The target is a bacterial acylphosphatase.

Target sequence: MSKENLKHLTVKIYGRVQGINFRSSAREEAENLNIKGFVRNERDDSVLIEAEGTKENLEELLAWCKKGPLRAEVERVEIEEKDIVGYKNFEIQYS

Starting nanobody, numbered sequentially along the chain: EVQLVESGGGVVQPGGSLRLSCVASRIDISNSIMAWYRQTPGNQRDWLATIVTEDLRAYADSVKGRFTVSRDNAKNTVYLQMNSLRPEDTALYYCRDDSHGYWGQGTLVTVSS

The predicted pose of the binder on its target:
């Protein structure tokens, strides 16, 4: 078995992504993938995800983020790798 | 001016392989999120693959297991290795720097018997 590494990604998702249950859908995906962190709506109409998990599970989350939930129209996804923070669960944050 | 230039497209038989290259000039893509898309006539561009780091890559279901994205930062280049090609892979293939929003001009791949 490959050695697993935990990674932290900051993901900003642009498009028609707010007001369509993106945050609740993202939490469901993250929980299914054992990803910790949070999701939040941003003032620039994007959705922000802070995600910590294994490489494999984060790759699945990213593939999901490129599509989003059924009503989403995802136009662009920005991704940055950061140092591990150590989130204990995955939350929806309200700014 | 910033340019992304794709190459490596061509005509190949079903089951064949091609390796596409995307060379960046006047911009350093070593820390960029780089992606490949393709477009068939009359359709929107479809996302295929994204490379975040050497170890972190994501693929659309339609190409998972057949296509591999990679990069060589010393050459400021991103690659798409395409194996087990099928006629439905015929398209114009684009490289994009998702971090900065730049598109290449595209390289044509035709898969026909």
């Amino acid at each position: 078995m490959s050695k697993e590494n935990l990674k932290h990604l900051t993901v900003k998702i642009y498009g028609r992504v707010q007001g369509i249950n993106f945050r609740s859908s993202a939490r469901e995906e993250a929980e299914n993938l054992n990803i910790k962190g949070f999701v939040r709506n941003e003032r620039d109409d994007s959705v922000l995800i802070e995600a910590e998990g294994t490489k494999e599970n984060l790759e699945e989350l990213l593939a999901w983020c490129k599509k989003g939930p059924l009503r989403a129209e995802v136009e662009r996804v920005e991704i940055e790798e950061k140092d591990i923070v150590g989130y204990k669960n995955f939350e929806i944050q309200y700014s | 001016e910033v340019q992304l230039v794709e190459s490596g497209g061509g005509v190949v038989q079903p089951g064949g392989s091609l390796r596409l290259s995307c060379v960046a000039s006047r911009i350093d893509i070593s820390n960029s999120i780089m992606a490949w898309y393709r477009q068939t006539p009359g359709n929107q561009r479809d996302w295929l693959a994204t490379i975040v780091t050497e170890d972190l890559r994501a693929y659309a279901d339609s190409v998972k297991g057949r296509f591999t994205v990679s990069r060589d930062n010393a050459k400021n280049t991103v690659y798409l290795q395409m194996n087990s090609l099928r006629p439905e892979d015929t398209a114009l293939y684009y490289c994009r720097d998702d971090s900065h929003g730049y598109w290449g001009q595209g390289t044509l791949v035709t898969v026909s018997s």

All structures and shifts in binding described here are computed predictions, not laboratory observations.

What does S99N, in the binder's CDR3, do to the starting design?

It ranks better and becomes the template, the best design so far, on which the next round builds. The start has no reliable placement on the target, so there are no old contacts to compare. Asn99 only grazes target Arg76, Glu78 and Ile79, too lightly to explain the gain.

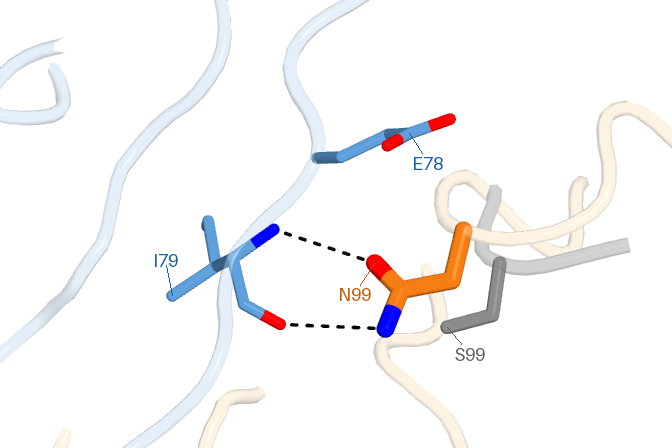
S99N, with the old side chain in gray, the new one in orange, and target Glu78 and Ile79 in blue. Here and below, any dashes link polar atoms that lie close in one sampled model; some don't hold up in repeat predictions, and the text doesn't count them.

How does L56F, which puts an aromatic ring into CDR2, compare with the template?

Predicted affinity is about the same, so the template stays. Leu56 rests against target Leu9 and Glu59, while the larger Phe56 also reaches Lys7, Lys55 and Leu58. Elsewhere, binder Arg96 loses a hydrogen bond to the backbone of target Glu75, which may cancel the extra packing.

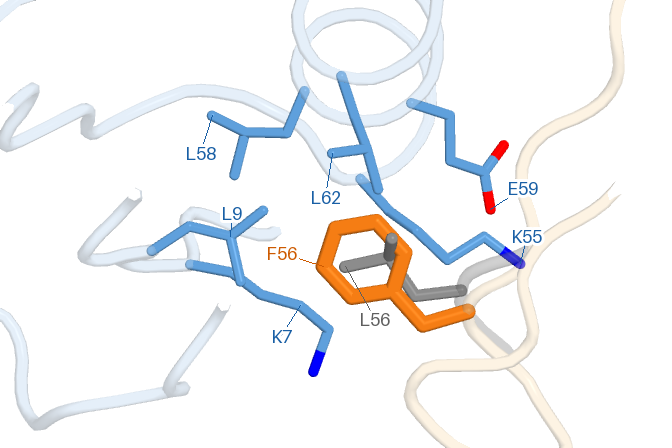
L56F among target Lys7, Leu9, Lys55, Leu58, Glu59 and Leu62.

What follows from E54P, in the same loop?

The variant comes out behind in the prediction and is dropped. Neither Glu54 nor Pro54 keeps a steady contact with the target, but the bond from binder Arg96 to target Glu75 again disappears. Proline restricts the backbone, so the cost may arise through the shape of the loop.

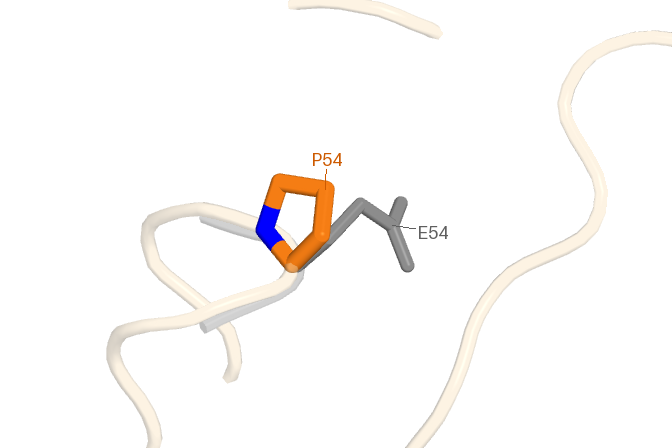
E54P, with no target residue near enough to be drawn.

Where does the CDR2 pair V52H/E54P rank?

It ranks far worse, and neither change is kept. Val52 lies against target Ile79 in the template, whereas the variant cannot be placed with confidence. The setback exceeds that of E54P alone, suggesting that histidine adds to the difficulty in this version of the loop.

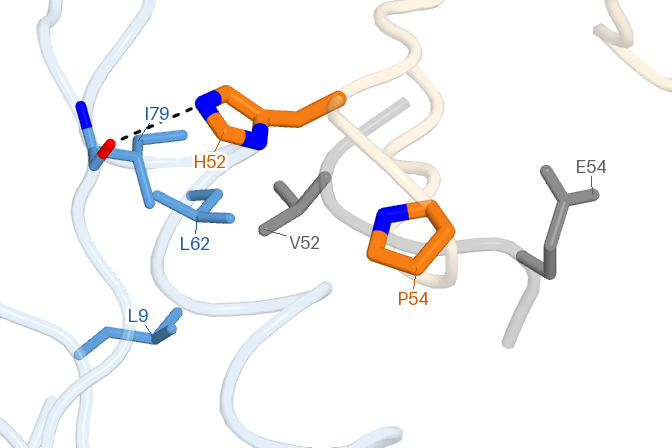
V52H/E54P with target Leu9, Leu62 and Ile79.

And how does V52H/L56F fare?

This pair comes out ahead in the prediction and joins Asn99 in the template. His52 keeps valine's contact with target Ile79 and adds Val77. Phe56 extends beyond leucine's partners, target Leu9 and Glu59, to Lys55, Leu58, Leu62 and Ile79, spanning helix and strands. Binder Ile33 also moves from target Ile79 to Glu78, and binder Ala58 from target Glu59 to Leu62 and Ala63. Since L56F alone makes little difference, His52 appears to contribute, perhaps by helping the phenyl ring settle into this largely hydrophobic patch.

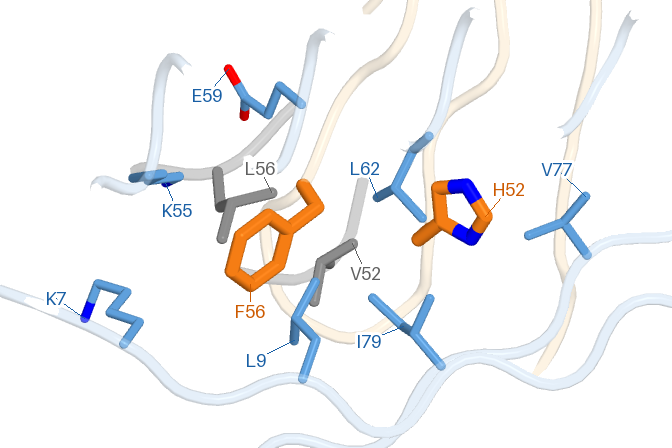
V52H/L56F with target Lys7, Leu9, Lys55, Glu59, Leu62, Val77 and Ile79.

What happens when R57Y/D98E alters CDR2 and CDR3 together?

Predicted affinity is far lower, and the template stands. Tyr57 retains arginine's backbone hydrogen bond to target Glu59, and Glu98 retains aspartate's salt bridge with target Lys66, yet the binder shifts on the target. Accommodating the ring or the longer acid might cause this, but the round cannot separate them.

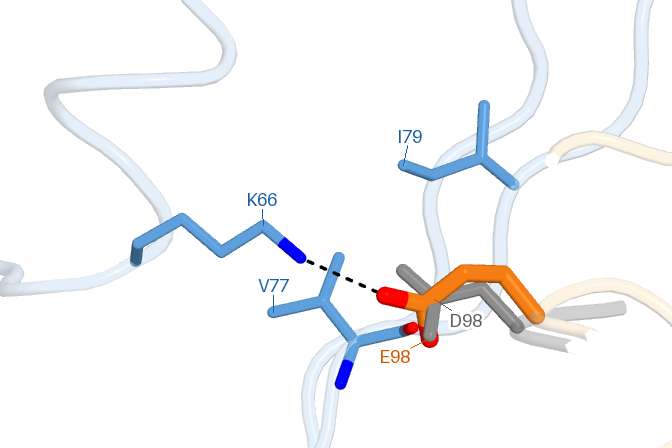
D98E near target Lys66, Val77 and Ile79, with the old binder laid onto the new pose.

Does E54H raise or lower predicted affinity?

It lowers it greatly in the model and is discarded. In this template, Glu54 hydrogen-bonds to the backbone of target Glu81 while sitting near that residue's negative charge. Histidine should ease the repulsion, but the variant has no dependable binding position, so removing the charge is apparently not enough.

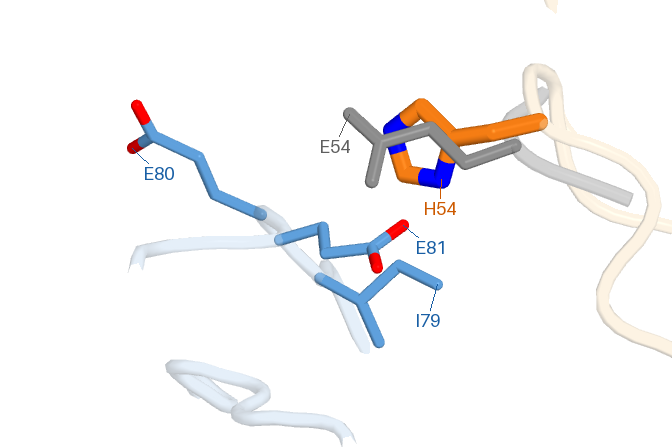
E54H laid onto the template's pose, beside target Ile79, Glu80 and Glu81.

What is the effect of A58I, a larger side chain in CDR2?

The design ranks far worse, so alanine stays. Ala58 sits against Leu62 and Ala63 of the target helix, and Ile58 touches both as well as Glu59. A branched side chain probably crowds a place where a methyl group allows close approach; an added contact need not mean a better fit.

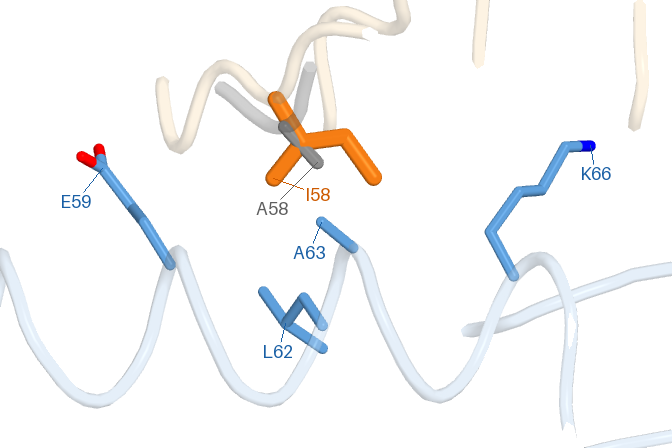
A58I facing target Glu59, Leu62, Ala63 and Lys66.

How does the design respond to D98Y in CDR3?

It falls far behind in the prediction, and Asp98 is retained. Aspartate forms a salt bridge with target Lys66 that neutral tyrosine cannot make, and no convincing complex emerges for the variant. Both the lost charge and the added bulk may matter.

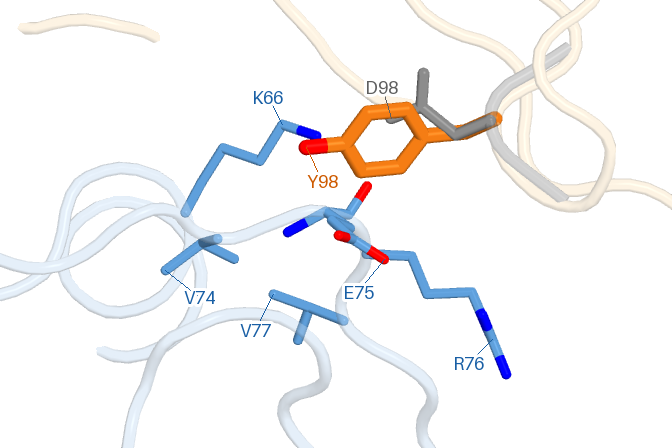
D98Y laid onto the template's pose, with target Lys66, Val74, Glu75, Arg76 and Val77.

What comes of F56N?

Predicted affinity drops steeply, leaving the template unchanged. Phe56 covers target Leu9, Leu58, Leu62 and Ile79, along with Lys55 and Glu59, while with Asn56 the binder's placement becomes uncertain. A small polar amide is presumably a poor partner for so much hydrocarbon surface.

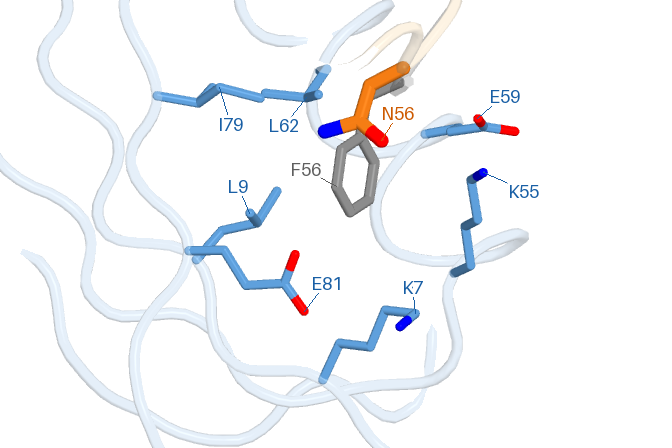
F56N laid onto the template's pose, among target Lys7, Leu9, Lys55, Glu59, Leu62, Ile79 and Glu81.

What does E54P do on the present template?

It ranks better and is carried forward. Glu54's hydrogen bond to the backbone of target Glu81 goes, but so does the close approach of like charges. Pro54 leans on target Ile79, and binder Phe56 now reaches target Lys7.

This design differs from the poorly ranked V52H/E54P variant only in having phenylalanine instead of leucine at position 56. A plausible reading is that a stiffer loop pays off once His52 and Phe56 have seated it on the target.

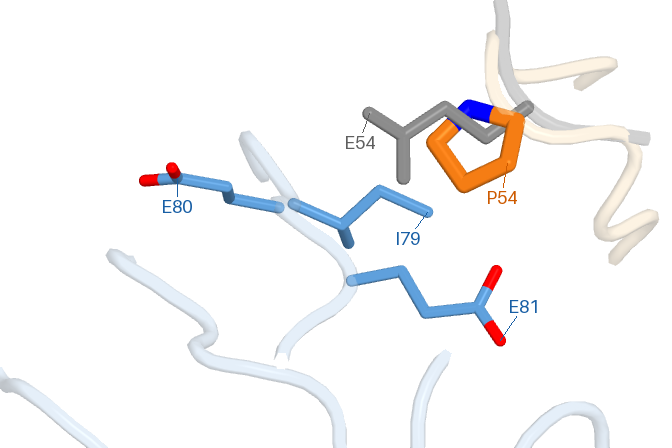
E54P beside target Ile79, Glu80 and Glu81.

How does H52I, exchanging a ring for an aliphatic side chain, turn out?

The variant comes out far behind in the prediction and is set aside. His52 touches target Val77 and Ile79, but Ile52 reaches only the latter. Binder Pro54 and Phe56 both lose target Ile79, although binder Ile33 gains it and binder Asp55 forms a salt bridge with target Lys55. Histidine's flat shape may help position the rest of the loop.

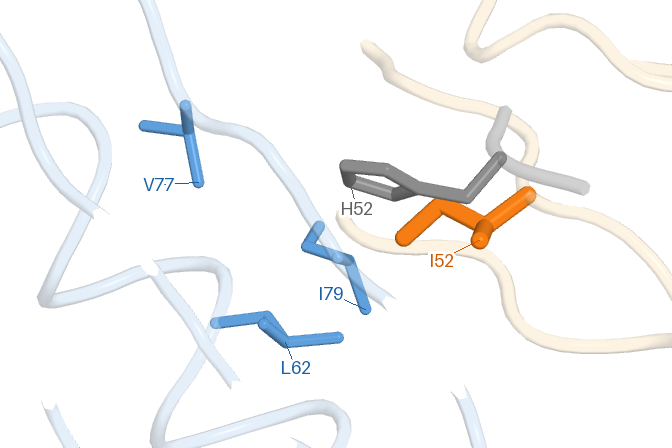
H52I with target Leu62, Val77 and Ile79.

Where does T53S, at the next CDR2 position, leave the design?

It ranks about level, and the template keeps Thr53. Threonine and serine each just brush target Ile79, so the methyl group that distinguishes them seems to do little at the interface.

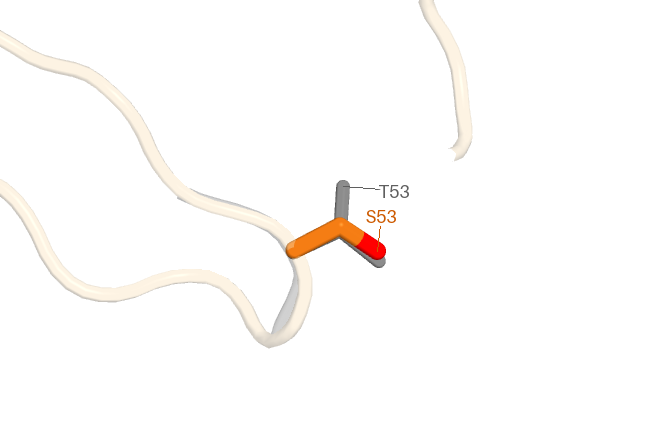
T53S, with no target residue close enough to appear.

What does the prediction make of F56M?

Modelled affinity is much lower, and Phe56 remains. Met56 loses target Lys7 but still meets Leu9, Lys55, Leu58, Glu59, Leu62 and Ile79, so the contacts alone hardly explain so large a fall. A thin, flexible chain may fill the space less well than a broad, rigid ring.

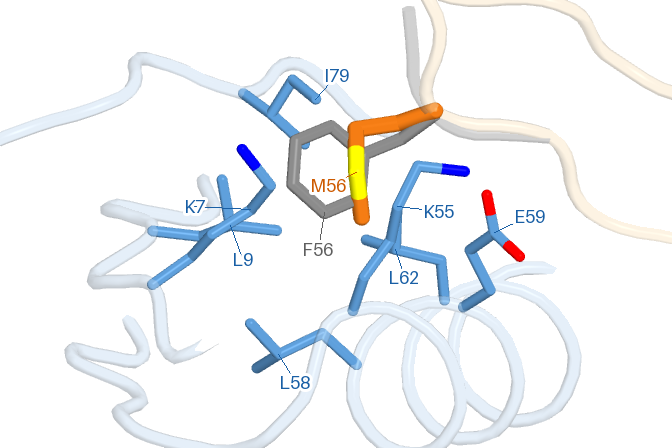
F56M among target Lys7, Leu9, Lys55, Leu58, Glu59, Leu62 and Ile79.

How do the adjacent changes R57K/A58S compare with the template?

They rank worse and are not adopted. Lys57 preserves the backbone hydrogen bond to target Glu59, and Ser58, like alanine, lies against target Leu62 and Ala63. Binder Pro54 loses target Ile79, while binder Asp55 gains a salt bridge with target Lys55. A hydroxyl against nonpolar surface could be costly, but neither change is tested alone.

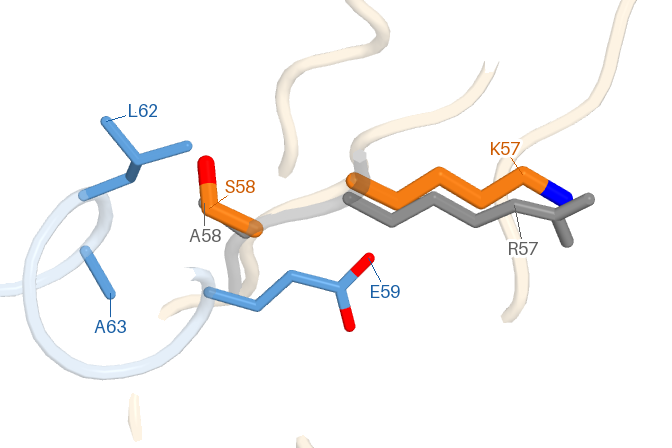
R57K/A58S next to target Glu59, Leu62 and Ala63.

What about R57H?

Predicted affinity is essentially unchanged, so Arg57 stays. Arginine and histidine both bond to target Glu59 through the binder's backbone, which probably explains why this exchange of side chains matters so little.

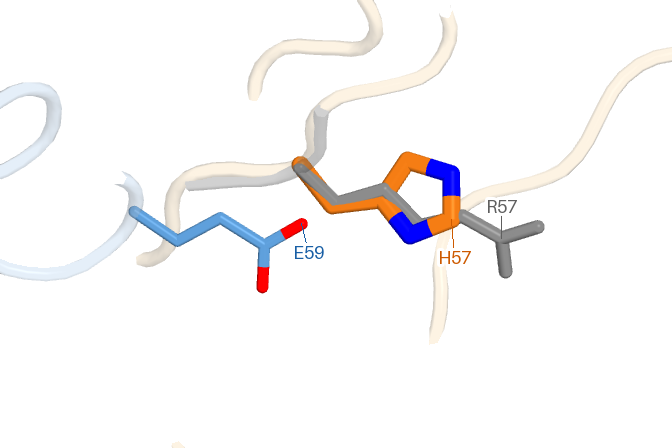
R57H beside target Glu59.

How does A58I fare with Pro54 in place?

It comes out far behind in the prediction once more and is rejected. Isoleucine again adds target Glu59 to alanine's contacts with Leu62 and Ala63. Binder Pro54 parts from target Ile79 and binder Asp55 pairs with target Lys55, suggesting that the extra bulk displaces the loop.

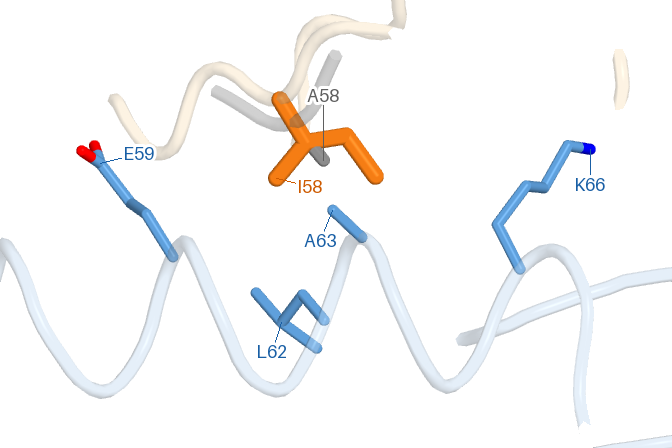
A58I with target Glu59, Leu62, Ala63 and Lys66.

What is the result of P54I/F56K?

The pair ranks far worse, and the template holds. Pro54 rests on target Ile79 and Phe56 fills the neighboring patch, but their replacements yield no trustworthy arrangement of the complex. Burying lysine's charge among leucines would be expected to hurt, though the loss of proline may share the blame.

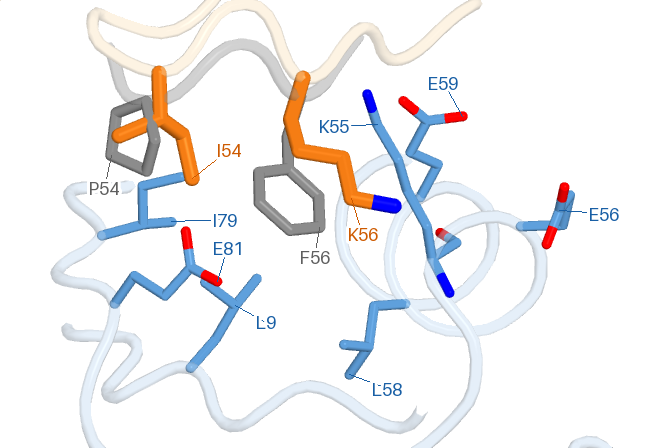
P54I/F56K laid onto the template's pose, with target Leu9, Lys55, Glu56, Leu58, Glu59, Ile79 and Glu81.

The best design overall carries V52H/E54P/L56F/S99N. Its predicted affinity is far higher than that of the start, and its interface is modelled with confidence.

Final sequence: EVQLVESGGGVVQPGGSLRLSCVASRIDISNSIMAWYRQTPGNQRDWLATIHTPDFRAYADSVKGRFTVSRDNAKNTVYLQMNSLRPEDTALYYCRDDNHGYWGQGTLVTVSS

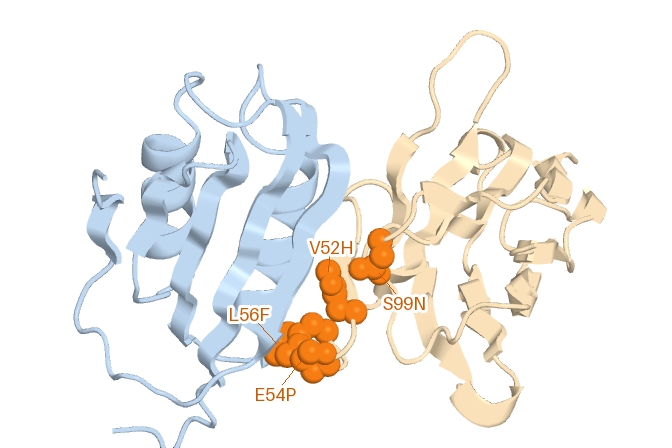
The whole final complex, with the target in pale blue, the binder in pale orange, and side chains that differ from the start as orange spheres.

Against this target, the predictions favor a CDR2 that covers the hydrophobic surface where helix meets strands, around target Leu9, Leu58, Leu62, Val77 and Ile79. The preferred binder combines a phenyl ring at 56, histidine at 52 against target Val77 and Ile79, and proline at 54, which helps only with both rings present. Position 58 does best with small, nonpolar alanine against the helix. There is more freedom at 53, which accepts serine, and at 57, which bonds through its backbone and accepts histidine.

Around this core, the favored design keeps a short acid at 98 for target Lys66, and asparagine at 99 for reasons the contacts leave open. Other binder residues take part but are never varied: Tyr37 hydrogen-bonds to target Lys66, Trp47 lies on target Ala63 and Lys66, Lys64 pairs with target Glu60, Ile33 touches target Glu78, and the backbone of Asp55 bonds to target Lys55.

The predictions argue against asparagine or methionine at binder position 56, isoleucine at 52 or 58, histidine at 54 and tyrosine at 98. They also disfavor every variant that gains a salt bridge at binder Asp55 while drawing Pro54 away from target Ile79, suggesting that the fit of the whole loop counts for more than an extra charge pair.